Side-chain swaps in a nanobody against an archaeal protein

The target is the putative ATP-dependent zinc protease domain-containing protein from Candidatus Woesearchaeota archaeon.

Target sequence: MEKRAVYKGKSVVGLVEDVTVFGKNKGKKLRARIDTGATKSSIDKDLVKELGIGPVIGKRWVKSAHGTTLRPVVKIKIKLSKRKMNYKFTIADRKHMRYKILIGQNILQKHFLIDPSK

Starting nanobody, numbered sequentially rather than by an antibody scheme: QVKLEESGGGSVQAGGSLRLSCAASGHTIRNYVMGWFRQVPGKEREGVARILIQLGITWYADSVRDRFTISQDNAKNTVYLQMNSLKLEDTAIYYCTLEDLPDEDFSSSRAVWGQGTQVTVSS

A model of the two together, with the target as the first chain:
Amino acid sequence: MEKRAVYKGKSVVGLVEDVTVFGKNKGKKLRARIDTGATKSSIDKDLVKELGIGPVIGKRWVKSAHGTTLRPVVKIKIKLSKRKMNYKFTIADRKHMRYKILIGQNILQKHFLIDPSK
Amino acid sequence: QVKLEESGGGSVQAGGSLRLSCAASGHTIRNYVMGWFRQVPGKEREGVARILIQLGITWYADSVRDRFTISQDNAKNTVYLQMNSLKLEDTAIYYCTLEDLPDEDFSSSRAVWGQGTQVTVSS
Repeated sequence: MEKRAVYKGKSVVGLVEDVTVFGKNKGKKLRARIDTGATKSSIDKDLVKELGIGPVIGKRWVKSAHGTTLRPVVKIKIKLSKRKMNYKFTIADRKHMRYKILIGQNILQKHFLIDPSK
Repeated sequence: QVKLEESGGGSVQAGGSLRLSCAASGHTIRNYVMGWFRQVPGKEREGVARILIQLGITWYADSVRDRFTISQDNAKNTVYLQMNSLKLEDTAIYYCTLEDLPDEDFSSSRAVWGQGTQVTVSS
């Protein structure tokens, strides 16, 4: 079992990590993509429905490989590397994506350092 | 200017069903939320059901969960509230609302409210 590391008060994460996502009635443990190239985090719309996540608190234009889209924003409690905190996520259609949750810079810059060798 | 046309209210015996409709006109295509609030005289308005139009994600008050279903007809810019297994405590004025979501950096968003539709449930 690989040791989890802390460096200067920040949690060290790899390119894929287990995350627990807490909704209204239940939590769910999933694999999340850690993506330093993404400025904003995103979550699949079907997962939002499944977990009863909401309310939507705003909207944001997001530029992606498919162009620029207007996405709703939710605040979600997640646990990532023993840190359990609320973060903002954009809602996207990730039905055909390998990972239903993408953790971007808005989360990574606060409490995390990335070690691609993990 | 966004306008809302409500319909479908009325009186029904407990255990019965009603369907409310709310048609929106005069708005541009953006992310927005439609739904219903209700108000019993002497009490504050409470949210009943809401739907995020673009994505079809719904939210319900705990008191109506599994009894009420909100749905949309995007071709007609209309939402419906199917109200089943009605109880005496569901008696209220039901207001359709439409709310454009604020940008993340701005806090202000104003809901457009319908005139309200009386729903009365009797035993």

Every structure and change in binding here is a computed prediction, not a laboratory measurement.

1. L101D and D103E alter the binder's CDR3 loop. Leu101 rests on target Val56, Gly58 and Lys59, with a backbone hydrogen bond to that lysine, which binder Asp103 only grazes. Which way does binding move? Prediction: sharply downward, with no reliable placement on the target. Putting a charge where leucine was packed is the likelier culprit, though the swaps come together.

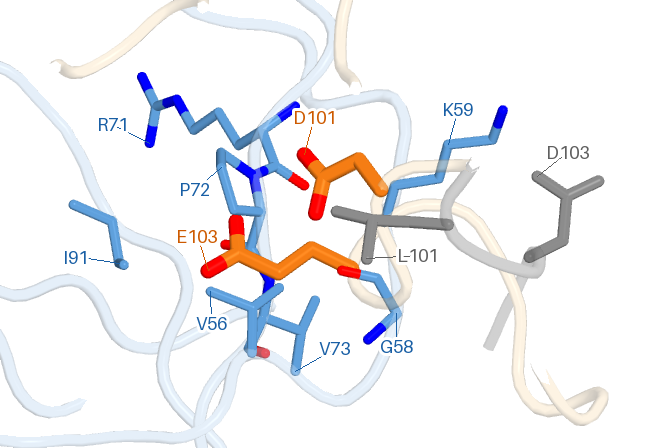
L101D and D103E overlaid on the earlier pose near target Val56, Gly58 and Lys59, with old side chains gray, new ones orange and target residues blue. Here and below, any dashes link polar atoms that lie close in one sampled model; the text counts only contacts that most of the models share.

2. This mutant combines G56T, I57M, L101A and D103P. In the binder's CDR2, Gly56 brushes target Lys49, and Ile57 lies against target Val48, Lys49 and Ile91. Which binds more tightly, mutant or running best? Prediction: the running best, by far. The mutant finds no convincing pose, perhaps because hydrophobic contacts in both loops are disturbed at once.

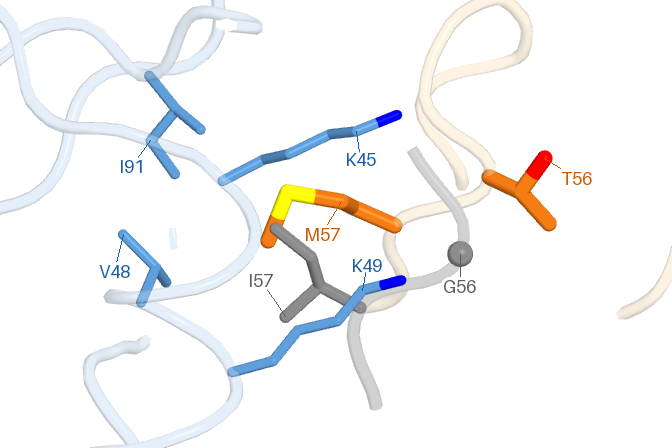
I57M and G56T beside target Val48, Lys49 and Ile91.

3. Binder Asn31 hydrogen-bonds to the backbone of target Leu70, while binder Glu104 forms salt bridges with target Arg60 and Lys88. Would N31G with E104T leave binding any different? Prediction: yes, much weaker. The modelled complex becomes uncertain, plausibly because glycine has no side chain to offer and threonine has no charge.

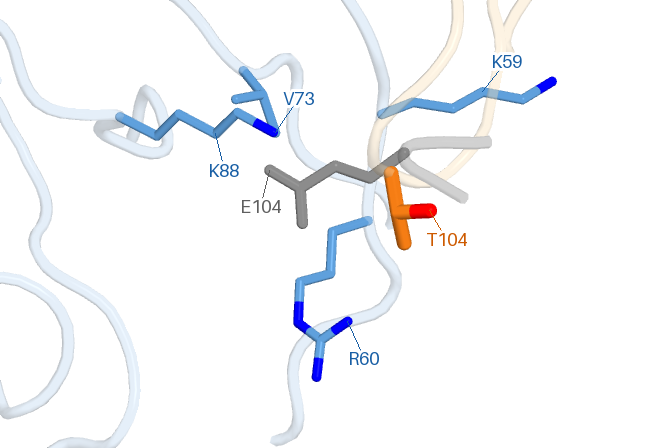
E104T with target Lys59, Arg60 and Lys88.

4. Binder Leu52 and Leu55 both touch target Pro72, and the latter also reaches target Ile91. Would a mutant carrying L52S, L55K, L101I and D103E be preferred over the running best? Prediction: no, the running best binds far better. No dependable pose emerges. Polar side chains probably suit this greasy patch poorly, although the CDR3 swaps may share the blame.

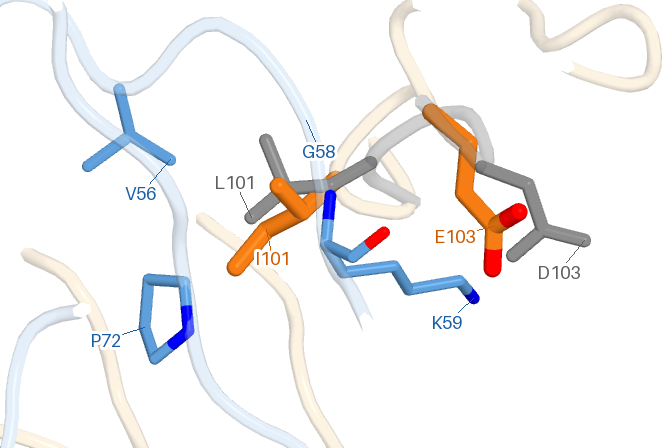
L101I and D103E overlaid on the earlier pose near target Val56, Gly58 and Lys59.

5. R30M, N31W, L101F and E104F replace binder Arg30, which sits near the like charge of target Lys59, and the binder residues contacting target Leu70, Val56 and Arg60. Do they reduce affinity? Prediction: yes, steeply, leaving the mutant without a clear position. Any relief from repulsion may be outweighed by aromatic bulk and lost salt bridges.

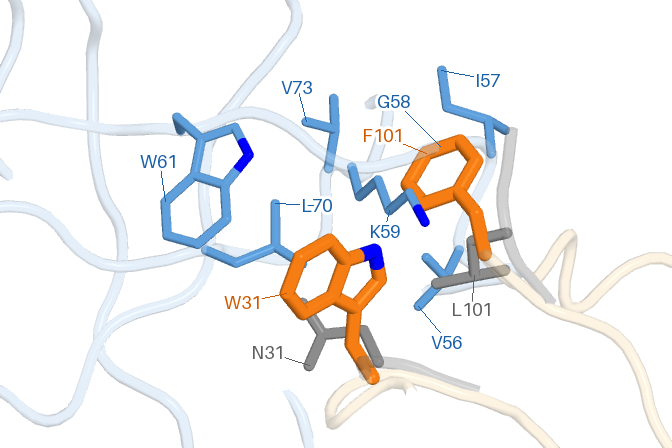
N31W and L101F overlaid on the earlier pose near target Val56, Lys59 and Leu70.

6. Next come L55F, T58A, D103Y and F106E. Binder Leu55 touches target Pro72 and Ile91, binder Asp103 skims target Lys59, and binder Thr58 and Phe106 make no lasting contact. Is this mutant stickier? Prediction: yes, and it becomes the running best with all four swaps. Binder Phe55 adds target Lys45 and Ala92 to leucine's contacts, and binder Tyr103 leans on target Lys59 and Leu70. Elsewhere, binder Gln54 meets target Pro72, while binder Glu104 stops packing against target Lys88. The rings plausibly help by covering more surface, but neither is tested alone here.

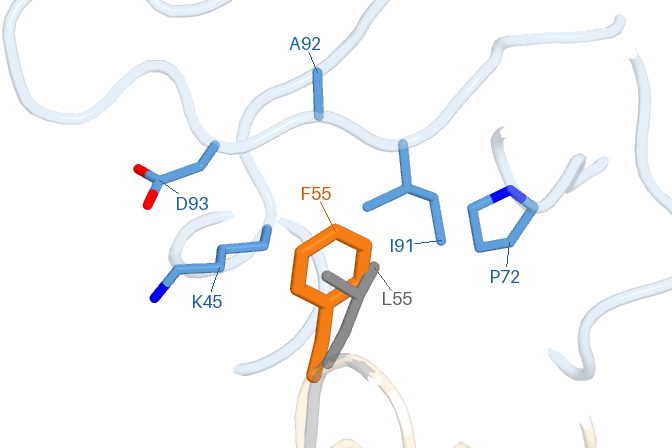
L55F among target Lys45, Pro72, Ile91 and Ala92.

7. L101Q alone replaces the binder leucine lying over target Val56, Gly58 and Lys59. In which direction does binding go? Prediction: far downward, with no trustworthy pose. This isolates Leu101 as important. Since mutants containing isoleucine or phenylalanine here also fare badly, albeit alongside other swaps, its shape may matter as well as its hydrophobicity.

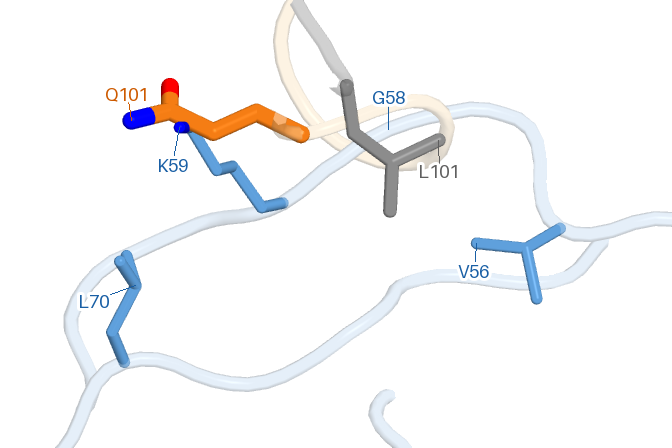
L101Q overlaid on the earlier pose near target Val56, Gly58 and Lys59.

8. Consider T28S, Q54E, F55L and D105G. Binder Gln54 and Phe55 share target Pro72, while binder Thr28 and Asp105 have no regular partner. Does the mutant or the running best hold more tightly? Prediction: the running best. Binder Glu54 leaves target Pro72 and merely brushes Leu70. Binder Leu55 gains a backbone hydrogen bond to target Lys49 but loses Ala92. Thinner packing around this patch may explain the decline.

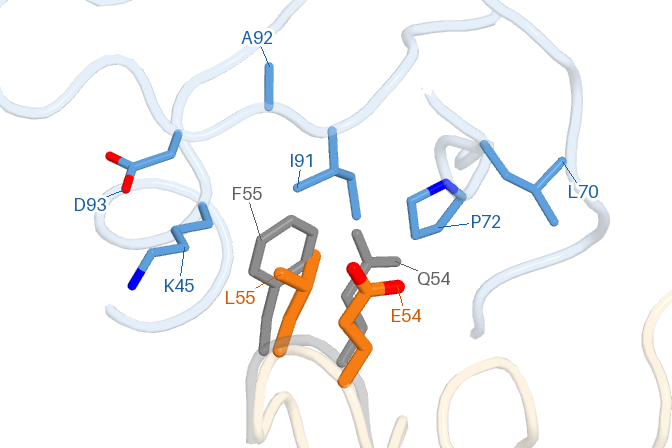
F55L and Q54E near target Leu70, Pro72, Ile91 and Ala92.

9. Binder Pro102 sits on target Gly58 and pairs backbone to backbone with Lys59, while binder Tyr103 covers target Lys59 and Leu70. Would P102N with Y103E change binding? Prediction: yes, it weakens greatly, and the pose is unresolved. Proline may hold the loop in shape for pairing, and an acid near the lysine apparently cannot make up for what is lost.

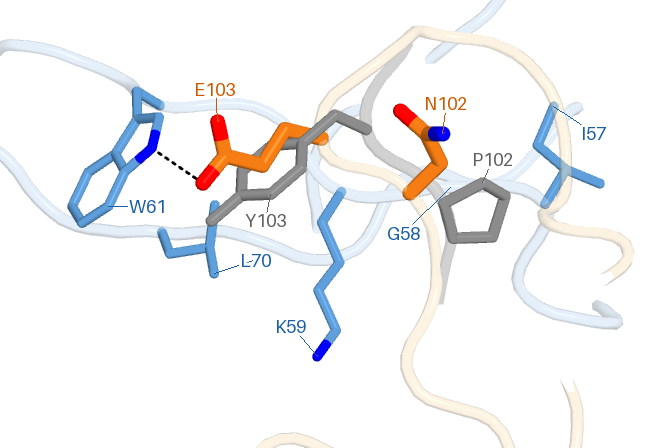
Y103E and P102N beside target Gly58, Lys59 and Leu70.

10. G56L adds a side chain where binder Gly56 scarcely reaches target Lys49. Would this mutant be preferred for engaging the target? Prediction: no, the running best binds better. Leucine makes the same faint contact, so it probably costs glycine's backbone freedom or exposes a greasy group for no return.

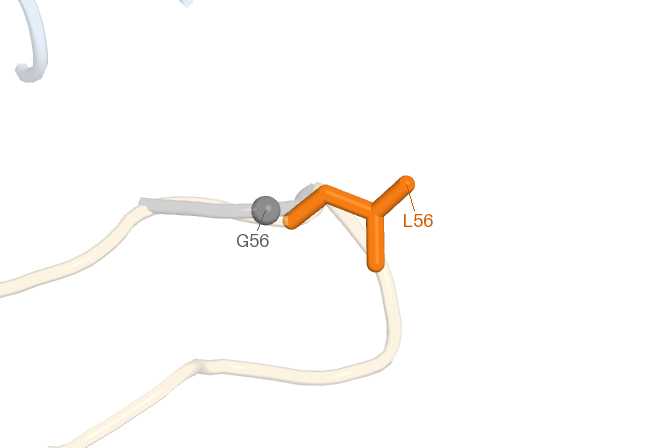
G56L, with no target residue close enough to be drawn.

11. Binder Leu52 contacts target Val56 and Pro72, binder Ile57 contacts target Val48 and Lys49, and binder Leu101 and Tyr103 meet target Lys59. Do L52V, I57Y, L101I and Y103K lower affinity? Prediction: yes, markedly, and no credible arrangement remains. Several swaps stay hydrophobic while changing shape, which may spoil the fit, and the new lysine could repel target Lys59.

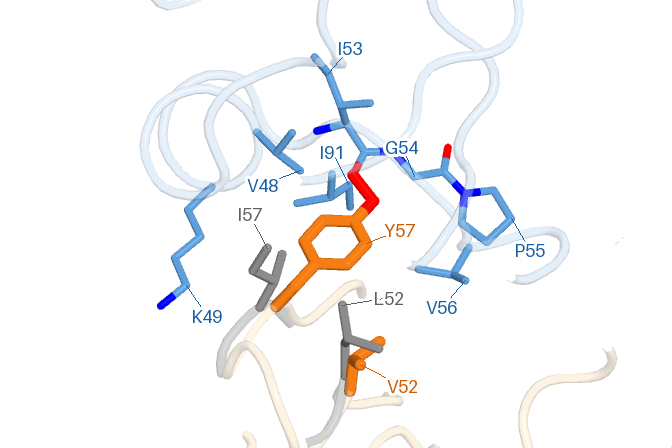
I57Y and L52V near target Val48, Lys49 and Val56.

12. F55R, I57N, P102R and Y103L replace binder residues resting on target Pro72, Val48, Gly58 and Lys59, respectively. Do they make the binder stickier? Prediction: no, far less sticky. Without a settled pose the cause is uncertain, but trading packed side chains for arginines seems ill suited to a lysine-rich surface.

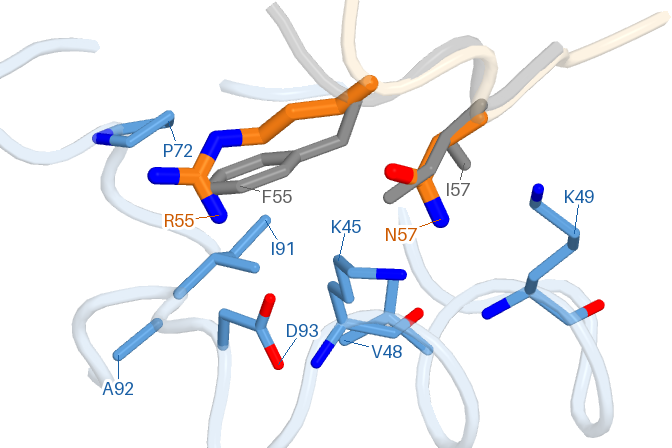
F55R and I57N overlaid on the earlier pose near target Lys45, Val48, Pro72 and Ile91.

13. G56D returns to the binder glycine at the fringe of target Lys49. Which way does binding shift? Prediction: upward, and the swap joins the running best. Binder Asp56 makes a backbone hydrogen bond to that lysine. Because leucine does worse here, the benefit probably reflects a polar, negative group near a positive one rather than added size.

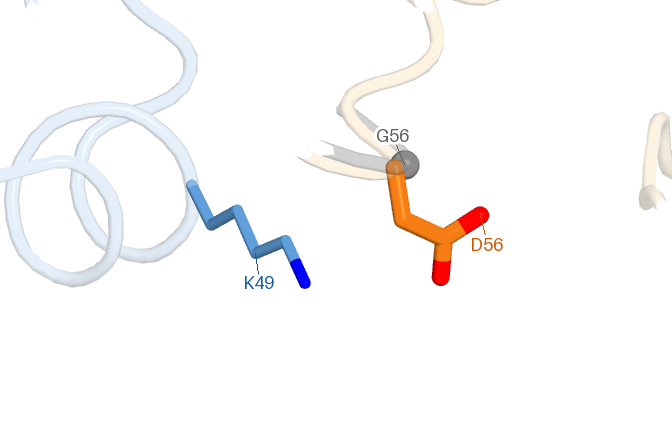
G56D beside target Lys49.

14. N31D and A111Y change binder Asn31, which touches target Leu70 and hydrogen-bonds to its backbone, and binder Ala111, which has no persistent contact. Which is the tighter binder, mutant or running best? Prediction: the mutant, by a wide margin, so both swaps carry forward. Binder Asp31 keeps the packing but loses the hydrogen bond, binder Tyr111 finds no steady partner, and binder Pro102 now touches target Ile57. These contacts hardly explain so large a gain. Extra negative charge might help, but neither swap can claim the credit.

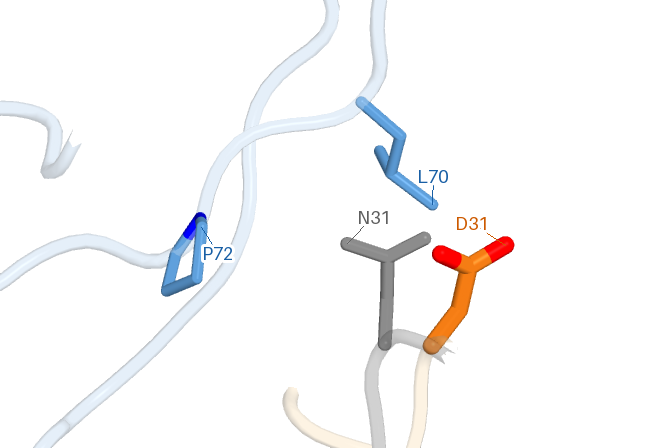
N31D with target Leu70 and Pro72.

15. Binder Arg50 hydrogen-bonds to the backbone of target Val56, and binder Phe55 nestles among target Lys45, Pro72, Ile91 and Ala92. Would R50F with F55E bind any differently? Prediction: yes, much more weakly, with no reliable docking. Phenylalanine cannot supply arginine's side-chain hydrogen bond, and glutamate probably suits the largely nonpolar patch badly despite the nearby lysine.

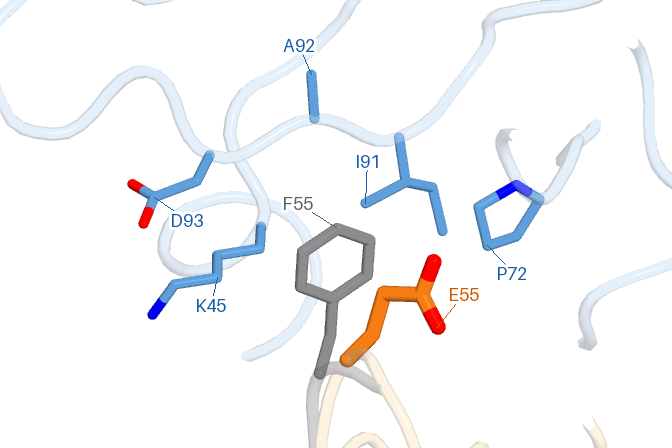
F55E overlaid on the earlier pose near target Lys45, Pro72, Ile91 and Ala92.

16. Y103F removes the hydroxyl from binder Tyr103, which now rests only on target Lys59. Is the mutant preferable? Prediction: no, they bind about equally, and tyrosine stays. Phenylalanine touches target Trp61 and Leu70 as well as Lys59, to no evident advantage. The hydroxyl appears dispensable.

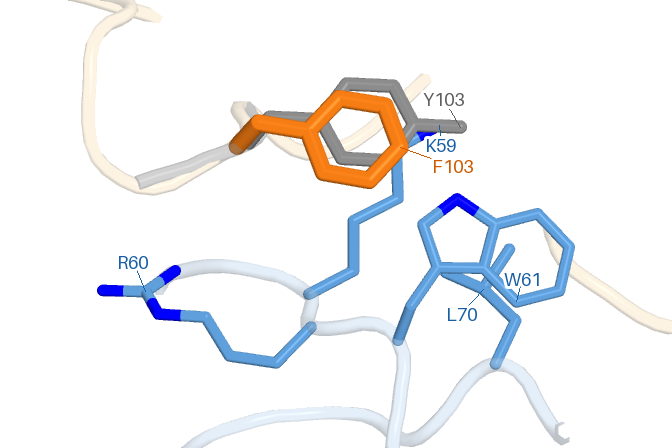
Y103F among target Lys59, Trp61 and Leu70.

17. Y103D and Y111R replace the binder tyrosine lying on target Lys59 and another with no stable target contact. Does affinity fall? Prediction: yes, it seems to, and the running best stands. Binder Asp103 only grazes the lysine, and binder Arg111 gains no lasting partner. Lost ring packing is a reasonable explanation, though the added positive charge could contribute.

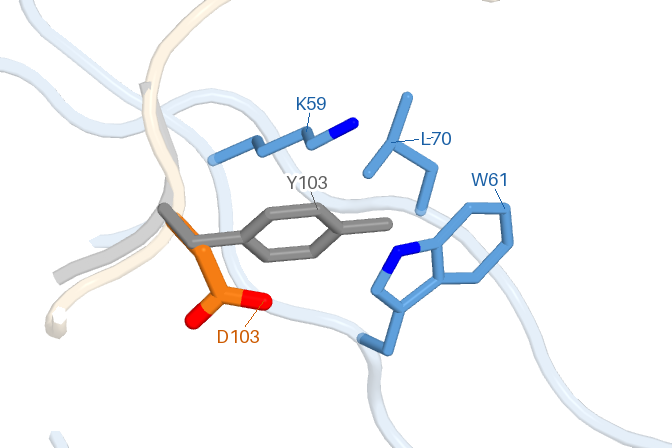
Y103D near target Lys59, Trp61 and Leu70.

The best design overall is mutant 14, which carries N31D, L55F, G56D, T58A, D103Y, F106E and A111Y. It is predicted to bind far better than the starting nanobody, with a confidently modelled interface.

Final sequence: QVKLEESGGGSVQAGGSLRLSCAASGHTIRDYVMGWFRQVPGKEREGVARILIQFDIAWYADSVRDRFTISQDNAKNTVYLQMNSLKLEDTAIYYCTLEDLPYEDESSSRYVWGQGTQVTVSS

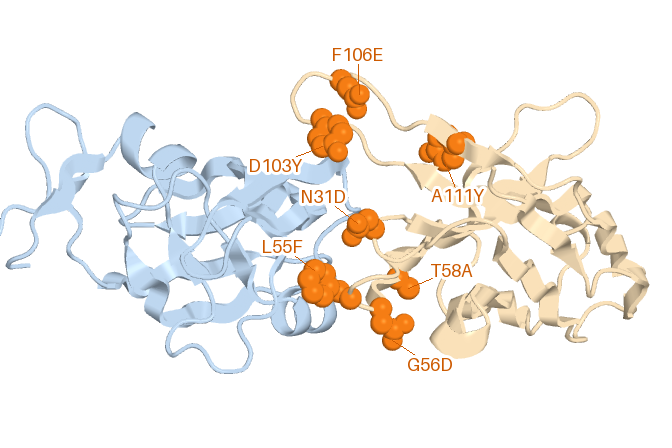
The whole final complex, with the target pale blue, the binder pale orange and side chains that differ from the start as orange spheres.

What, then, does this target want? The predictions favor well-fitted hydrophobic side chains surrounded by acids. Binder Leu101, over target Val56, Gly58 and Lys59, has the clearest support. Combined swaps also argue for binder Leu52, Phe55 and Ile57 across target Pro72, Ile91 and Val48, for binder Pro102 along the target strand, and for tyrosine or phenylalanine at binder position 103. Binder Arg50 and Trp59 hydrogen-bond to the target's backbone, though neither is tested alone.

Around this core, the final model pairs binder Asp56 with target Lys49, binder Asp62 with target Lys24, binder Asp100 with target Lys59, and binder Glu104 with target Lys40 and Arg60. Binder Asp31 and Tyr111 are favored together, for unclear reasons. On the binder, the predictions discourage replacing Leu101, placing leucine at 56 and, less certainly, putting either charge at 55 or removing the acid at 104. Negative charge seems welcome where it meets the target's basic residues without displacing hydrophobic packing.